Ranking variants of a minibinder against a bacterial DUF6036 protein

The target was a bacterial DUF6036 domain-containing protein.

Target sequence: MLDYLAIFKELNRKKIKYVVVGGMAVNFHGVPRATYDIDLLLYLEDKNLDKFLSLVKGWGFKPRVPVDIMDFAHKEKREDWIKHKNMKAFNLVNPDWAIREIDIIIDAPVNYRKAINSAKHIRLYAVDIPTISIADLILMKSQSNRKQDRDDIRHLKKILK

Starting binder sequence: MKVKEFFEKYMSEEEKKEFLEFLKDSGDNESATVAHAVLLMKEEKSGEEYEKLVEKLRKYLKF

Here is the predicted structure of the unmutated complex.
Amino acid sequence: MLDYLAIFKELNRKKIKYVVVGGMAVNFHGVPRATYDIDLLLYLEDKNLDKFLSLVKGWGFKPRVPVDIMDFAHKEKREDWIKHKNMKAFNLVNPDWAIREIDIIIDAPVNYRKAINSAKHIRLYAVDIPTISIADLILMKSQSNRKQDRDDIRHLKKILK
Amino acid sequence: MKVKEFFEKYMSEEEKKEFLEFLKDSGDNESATVAHAVLLMKEEKSGEEYEKLVEKLRKYLKF
């Protein structure tokens, strides 16, 4: 089984609340572009994060920064990191997988609750994958000056036409 | 389907076989097909080879 299908199948089985964003979401809308990471907009709530972090910890994912992975599931610690470290995403890495990084997006103009309401549900091998809408994806990428994000916006707008 | 045509023209017999199995399972949803094609290339190809194939697919689909 491809790594990405295994990840999403288990997220769904554990009833983890997430929406796919970033470069993989661009692909899921039908715009081919090289992607290396899974970027997730999770419901940032302690129980949901505990389920997600326990799962990916069991697969061998570790934080890029030297912290205890499970600490991100604790609201006070998470909010302290966001405020005092200006953390925009919580990066989890595993060099043993083809998908070597999973990022929990923190600093975004939409949260899980808003994104899931308009999400497009992509089905791959009977795995349902909630994917951020084109409009919300463009909004998220508009917060960035990166060339790749500008290119993604251009191509996503072509799909709307 | 343009992605199916791409695989017929540019991908190995093994890669075509896997893609055709995907189509039997998923049908002709074009965005899901593009997503699967890129992720299959990620799993089957090394870095520079992967990026070149994705760019070729992008041009084939006129992005």

All structures and binding outcomes described here were predicted by computer rather than measured.

The first step was F22Y, in the binder's second helix, where Phe22 lay against target Leu124 and Tyr125 and made a backbone hydrogen bond with the latter. The variant scored about level with the starting design, which remained the incumbent, or best design so far. Tyr22 kept the packing but not the bond, and its hydroxyl apparently found no useful partner.

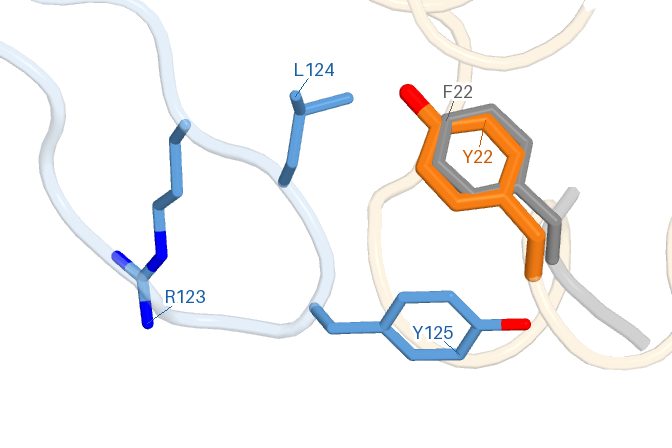
F22Y near target Leu124 and Tyr125, with the old side chain gray, the new one orange and target residues blue. Here and below, any dashes link polar atoms that lie close in one sampled model; the text counts only contacts that most of the models share.

Step two combined V34Y+E43K+V54Y. Val34, in the third helix, touched target Gly30 and Pro32. Loop residue Glu43 touched target Leu2 and bonded to the backbone of the like-charged Asp3, while Val54, in the fourth helix, met target Arg33 and Ala34. The calculation strongly disfavored the combination. The binder could not be placed reliably; the tyrosines may have been too bulky, but no edit could be blamed individually.

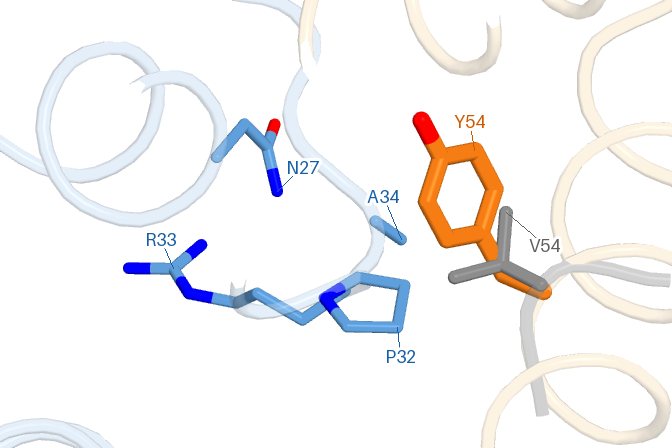
V54Y near target Pro32, Arg33 and Ala34.

Next came Y50V, in the fourth helix. Tyr50 rested on target Ala34 and Tyr36 and hydrogen-bonded to the backbone of Thr35. This edit was predicted to be very harmful, and no dependable complex emerged. Valine is short and lacks a hydroxyl, so it probably could replace neither the ring's packing nor the bond.

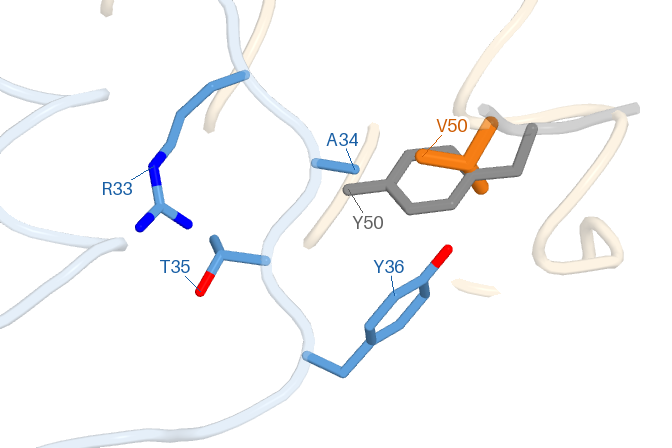
Y50V beside target Ala34, Thr35 and Tyr36.

Step four, D25K, reversed the charge of a second-helix residue that leaned on target Tyr125. The variant scored above the incumbent and took its place. Lys25 still touched that tyrosine, and binder Ser26 gained a hydrogen bond to its backbone, although binder Arg58 lost one to target His155. Lysine's longer hydrocarbon stem may have suited the aromatic ring better than a short carboxylate did.

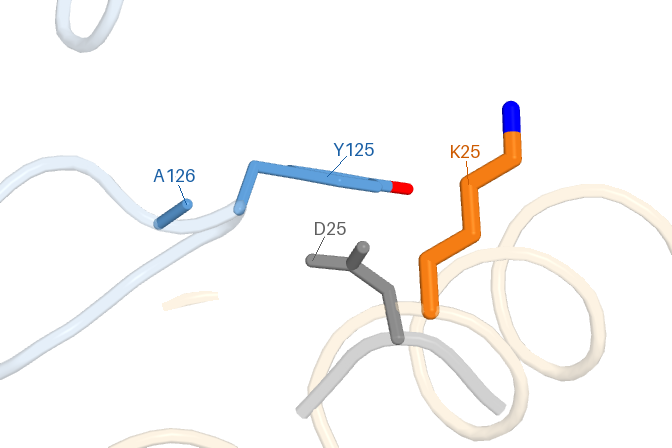
D25K beside target Tyr125 and Ala126.

Step five introduced A35W+L40I+K62Q. In the third helix, Ala35 sat against target Asn27 and Phe28, and Leu40 grazed target Leu2; loop residue Lys62 just reached target Lys158. The result was far inferior by the score. Trp35 met target Asn27 and Pro32 but not Phe28, and the other edited residues held no consistent contact. Crowding by tryptophan was a plausible cause, though it was not tested alone.

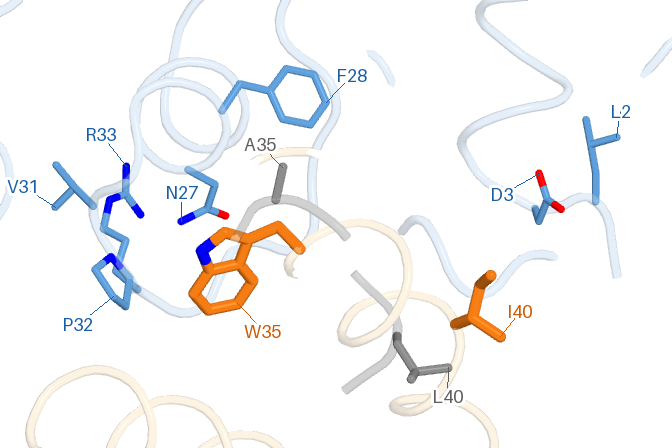
A35W+L40I with target Leu2, Asn27, Phe28 and Pro32.

K25R+V34S+E51F followed. Binder Lys25 had touched target Tyr125, Val34 had covered target Gly30 and Pro32, and Glu51, in the fourth helix, had packed and hydrogen-bonded with target Tyr36. Together the edits were expected to reduce affinity greatly. The prediction gave no trustworthy arrangement, so the loss of valine's nonpolar contact or glutamate's bond remained only possible explanations.

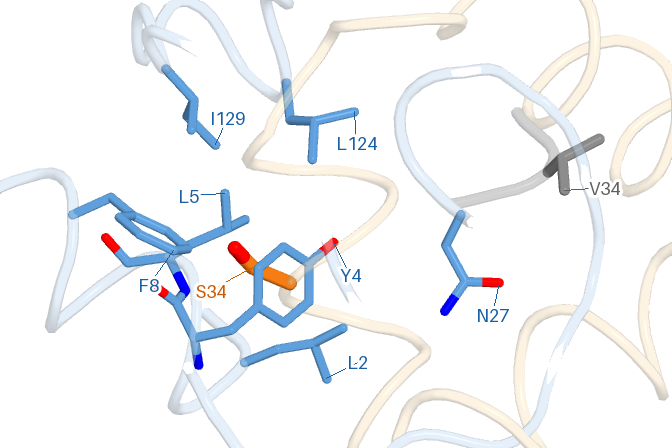
V34S laid onto the earlier design's pose, with target residues including Leu2, Tyr4, Asn27 and Leu124.

Step seven made F63Y at the binder's C terminus, where Phe63 nestled among target Gly30, Val31, Pro32, His155, Lys158 and Ile159. It scored below the incumbent. Tyr63 bonded to the backbone of target Gly30 but left Lys158 and Ile159, while binder Arg58 gained a salt bridge to target Asp151. The new polar contacts seemingly did not repay the lost packing.

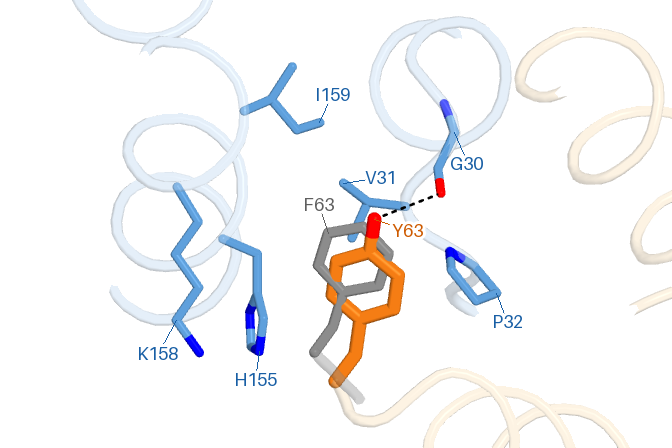
F63Y among target Gly30, Val31, Pro32, His155, Lys158 and Ile159.

In step eight, K42E altered a third-helix lysine that lay along target Tyr36 and bonded to the backbone of Ala98. The edit was heavily disfavored by the calculation, which settled on no clear binding mode. Glutamate's side chain cannot donate a hydrogen bond as lysine's does, and its shorter reach or opposite charge may also have mattered.

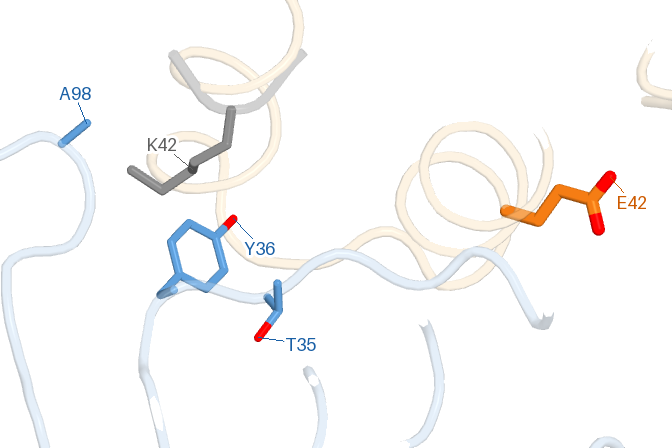
K42E laid onto the earlier design's pose, near target Thr35, Tyr36 and Ala98.

V38N changed a third-helix valine in contact with target Asn27 and Pro32. It was predicted to be harmful. Asn38 kept the first contact and bonded to the backbone of target Arg33, but let go of the proline. Burying an amide costs it its bonds to water, which may have outweighed the gain.

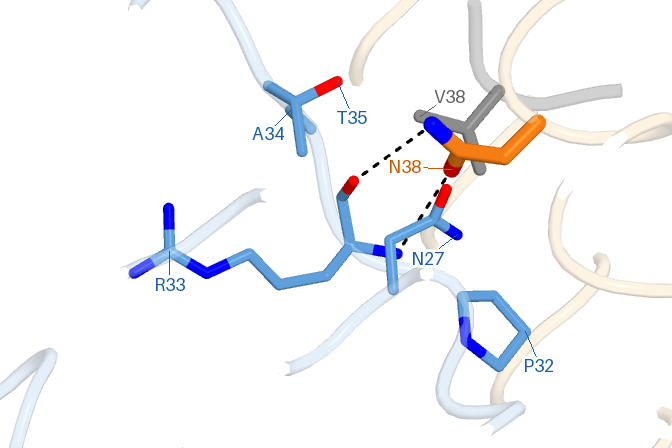
V38N near target Asn27, Pro32 and Arg33.

Step ten joined H36L+G47K+R58K. His36, in the third helix, bonded to target Tyr4 and touched Tyr125. In the fourth helix, Gly47 skimmed target Tyr36, and Arg58 lay against target Pro32 and His155. This variant scored far above the incumbent, and all three edits were carried forward. Leu36 only brushed target Leu2 and Leu124, Lys47 packed against target Tyr36, and Lys58 retained target Pro32. Binder Phe22 also traded target Leu124 for Leu2, and Lys25 gained a backbone bond to target Ala126. The benefit may have come partly from this resettling, but no single edit could be credited.

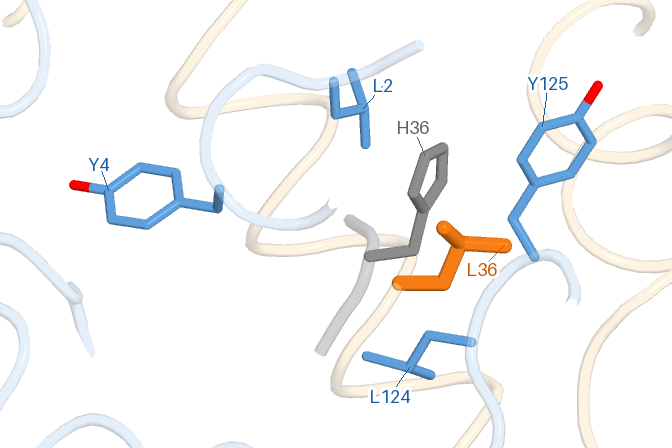
H36L with target Leu2, Tyr4, Leu124 and Tyr125.

Step eleven applied F22Y again, with Phe22 now resting on target Leu2 and Tyr125. The edit was expected to enhance affinity, and the variant became the incumbent. Tyr22 preserved those contacts, added target Leu5 and hydrogen-bonded to the backbone of Leu2. The preceding edits had probably brought a partner within reach of the hydroxyl, showing how an edit's value can depend on its surroundings.

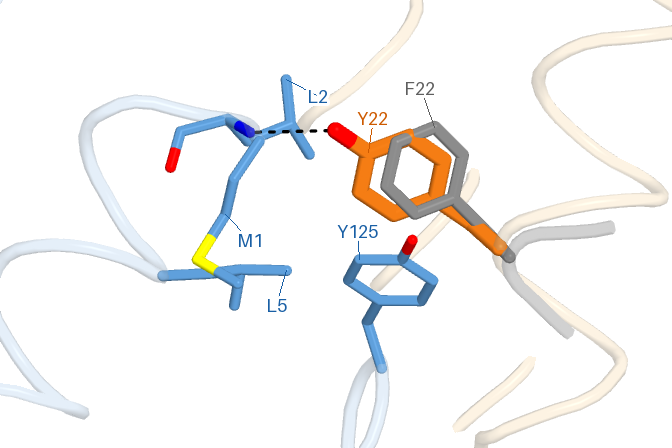
F22Y with target Met1, Leu2, Leu5 and Tyr125.

E51Y then replaced the fourth-helix glutamate that packed and bonded with target Tyr36. It was predicted to be harmless but no real help, and was not kept. Tyr51 touched target Ala34 and Tyr36 without the hydrogen bond, suggesting a roughly even exchange of bonding for packing.

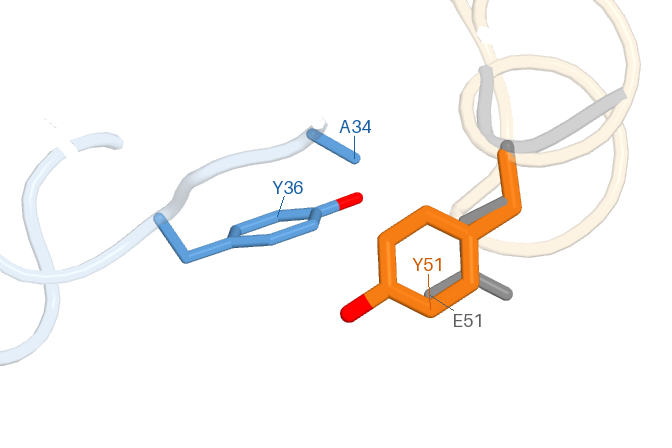
E51Y beside target Ala34 and Tyr36.

Step thirteen, K47R+Y50D+E51S, changed fourth-helix residues that all touched target Tyr36. Glu51 also bonded to it, and Tyr50 to the backbone of target Thr35. The variant scored far below the incumbent and had no reliable placement. Removing the Tyr50 ring could have been enough, judging from Y50V, although the other edits may have contributed.

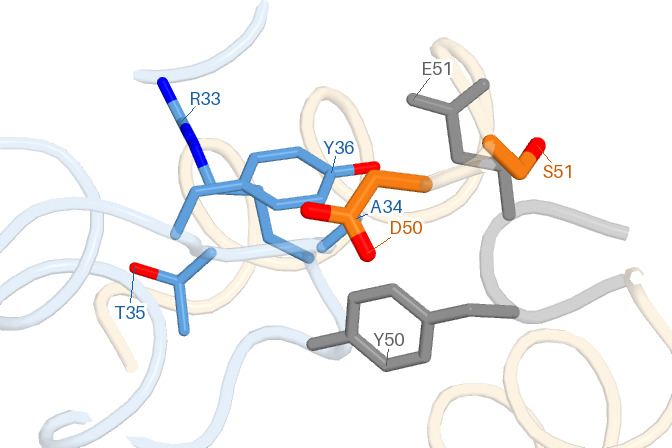
Y50D+E51S laid onto the earlier design's pose, near target Ala34, Thr35 and Tyr36.

S26E came next, in the loop after the second helix, where Ser26 touched target Leu124 and bonded to the backbone of Tyr125. A large reduction in affinity was predicted. Glu26 bonded to the backbones of target Tyr125 and Ala126, but binder Lys25 lost its own backbone bonds to both. The longer side chain probably disrupted the close pairing of the main chains.

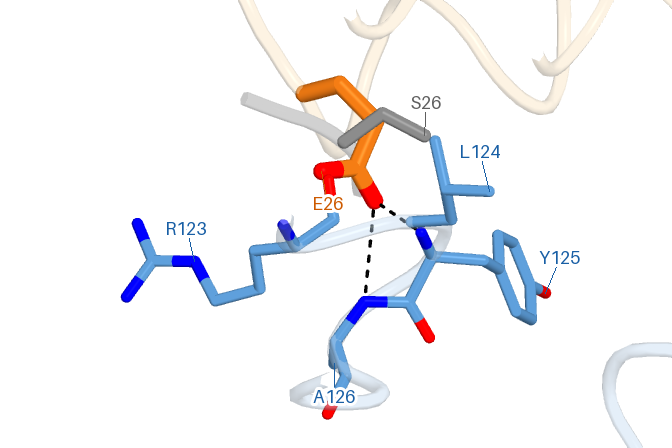
S26E beside target Leu124, Tyr125 and Ala126.

Step fifteen was L36H+L39I+K58Y. In the third helix, Leu36 lightly touched target Leu2 and Leu124, and Leu39 pressed on target Tyr4 and Phe28; Lys58, in the fourth, met target Pro32. By the score, the combination was much inferior. His36 bonded to target Tyr4 and Tyr58 to target His155, but Ile39 lost target Phe28, and binder Tyr22 left target Leu2 and Leu5. Those losses may have dominated, though the edits' effects could not be separated.

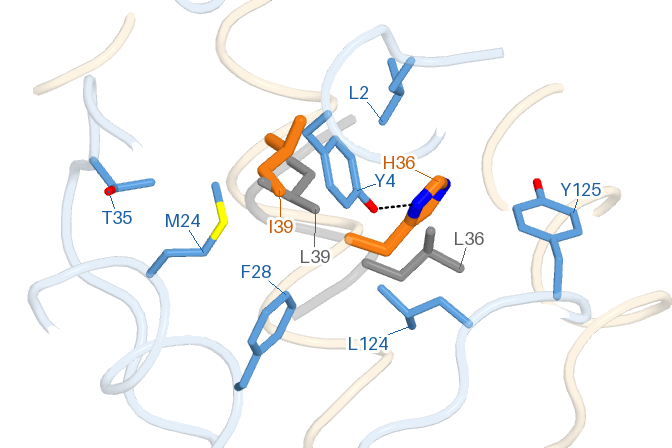
L36H+L39I with target Leu2, Tyr4, Phe28 and Leu124.

Step sixteen made L36Y alone, at the same binder leucine on the fringe of target Leu2 and Leu124. The calculation disfavored it. The new ring lay on target Tyr125, while binder Tyr22 again abandoned target Leu2 and Leu5 for Leu124. Since histidine and tyrosine at binder position 36 both accompanied that arrangement, leucine may have helped by letting Tyr22 sit elsewhere.

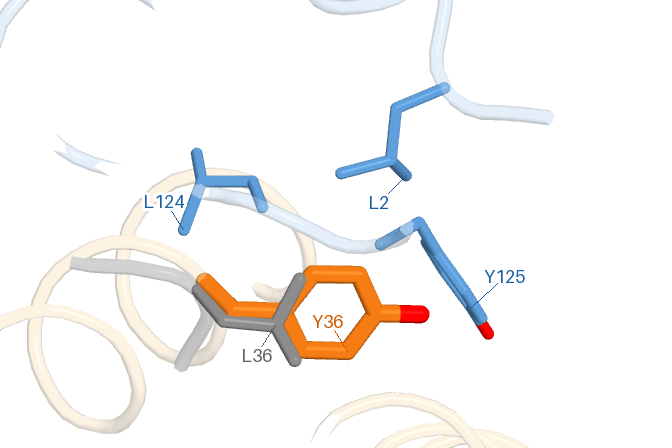
L36Y near target Leu2, Leu124 and Tyr125.

A35H replaced the third-helix alanine facing target Asn27, Phe28 and Leu124. It was predicted to be severely harmful. His35 bonded to target Tyr4 and reached Met24, but lost Leu124, while binder Tyr22 and Lys25 lost bonds to the backbones of target Leu2 and Tyr125, respectively. As with the earlier tryptophan, extra bulk here likely disturbed the surrounding fit.

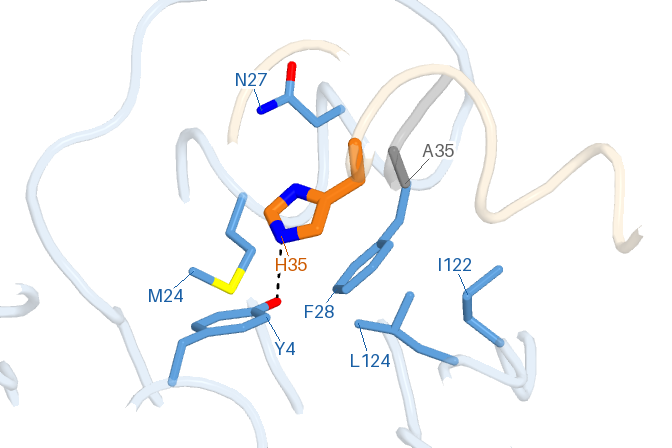
A35H among target Tyr4, Met24, Asn27, Phe28 and Leu124.

Step eighteen, F63L, edited the terminal phenylalanine, then in contact with target Val31, Pro32, His155 and Ile159. It scored far below the incumbent. Leu63 made only glancing contacts and missed target Ile159, suggesting that this site needed the ring's size and shape as well as its hydrophobicity.

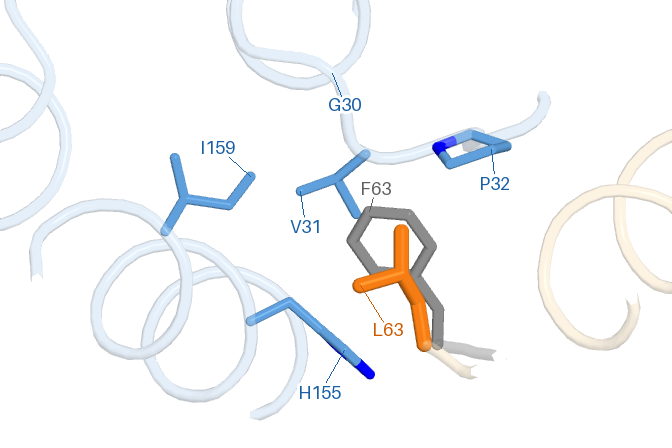
F63L near target Val31, Pro32, His155 and Ile159.

L57T changed a fourth-helix leucine that rested on target Pro32. The edit was expected to reduce affinity sharply. Thr57 still touched the proline, but the binder shifted and its Tyr22 lost hold of target Leu2 and Leu5. The smaller, more polar threonine, which also favors helices less, may have failed to support the binder's orientation.

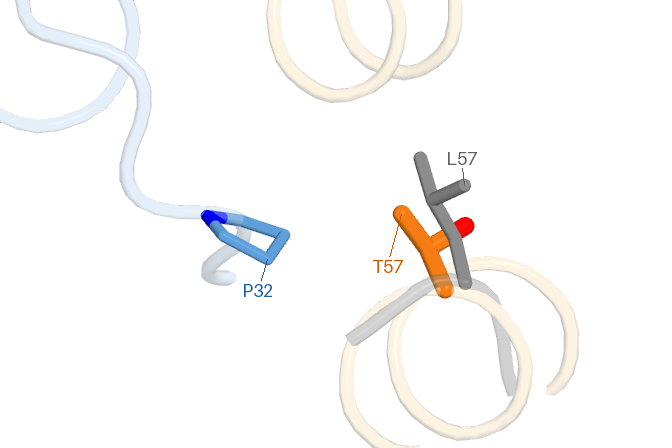
L57T beside target Pro32.

The best design overall was the incumbent from step eleven. It carried F22Y+D25K+H36L+G47K+R58K and scored far above the start, with a confidently predicted interface.

Final binder sequence: MKVKEFFEKYMSEEEKKEFLEYLKKSGDNESATVALAVLLMKEEKSKEEYEKLVEKLKKYLKF

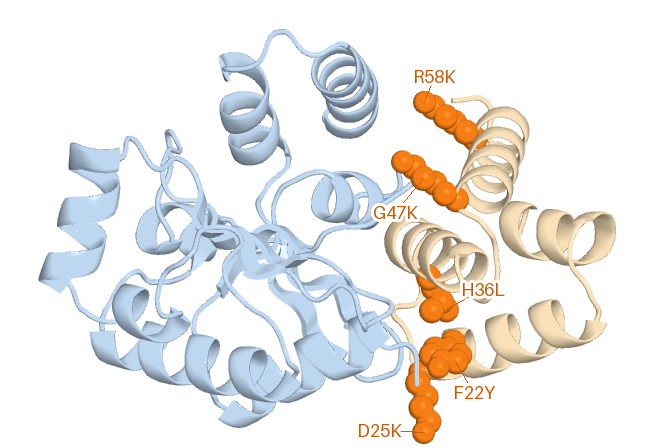
The final complex, with the target pale blue, the binder pale orange and side chains that differ from the start as orange spheres.

For this target, the predictions favored nonpolar cover around its Asn27 and Pro32, supplied by binder Val34, Val38, Leu57 and Phe63. Single edits supported the last three, with phenylalanine preferred over both tyrosine and leucine at position 63. Around target Tyr36, they favored the ring and hydroxyl of binder Tyr50 and the long, positive Lys42, with Lys47 alongside, while position 51 accepted glutamate or tyrosine.

Along target Leu124 to Ala126, the preferred binder had lysine at 25 and a small serine at 26, which allowed the backbones to pair. Tyrosine at 22 was favored once it could reach the backbone of target Leu2, an arrangement seen with leucine at binder position 36. The calculations argued against bulk at binder position 35, glutamate at 26 or 42, loss of the rings at 50 or 63, and polar replacements at 38 or 57. A new hydrogen bond was predicted to help when existing contacts survived, and generally not when it displaced packing or backbone pairing.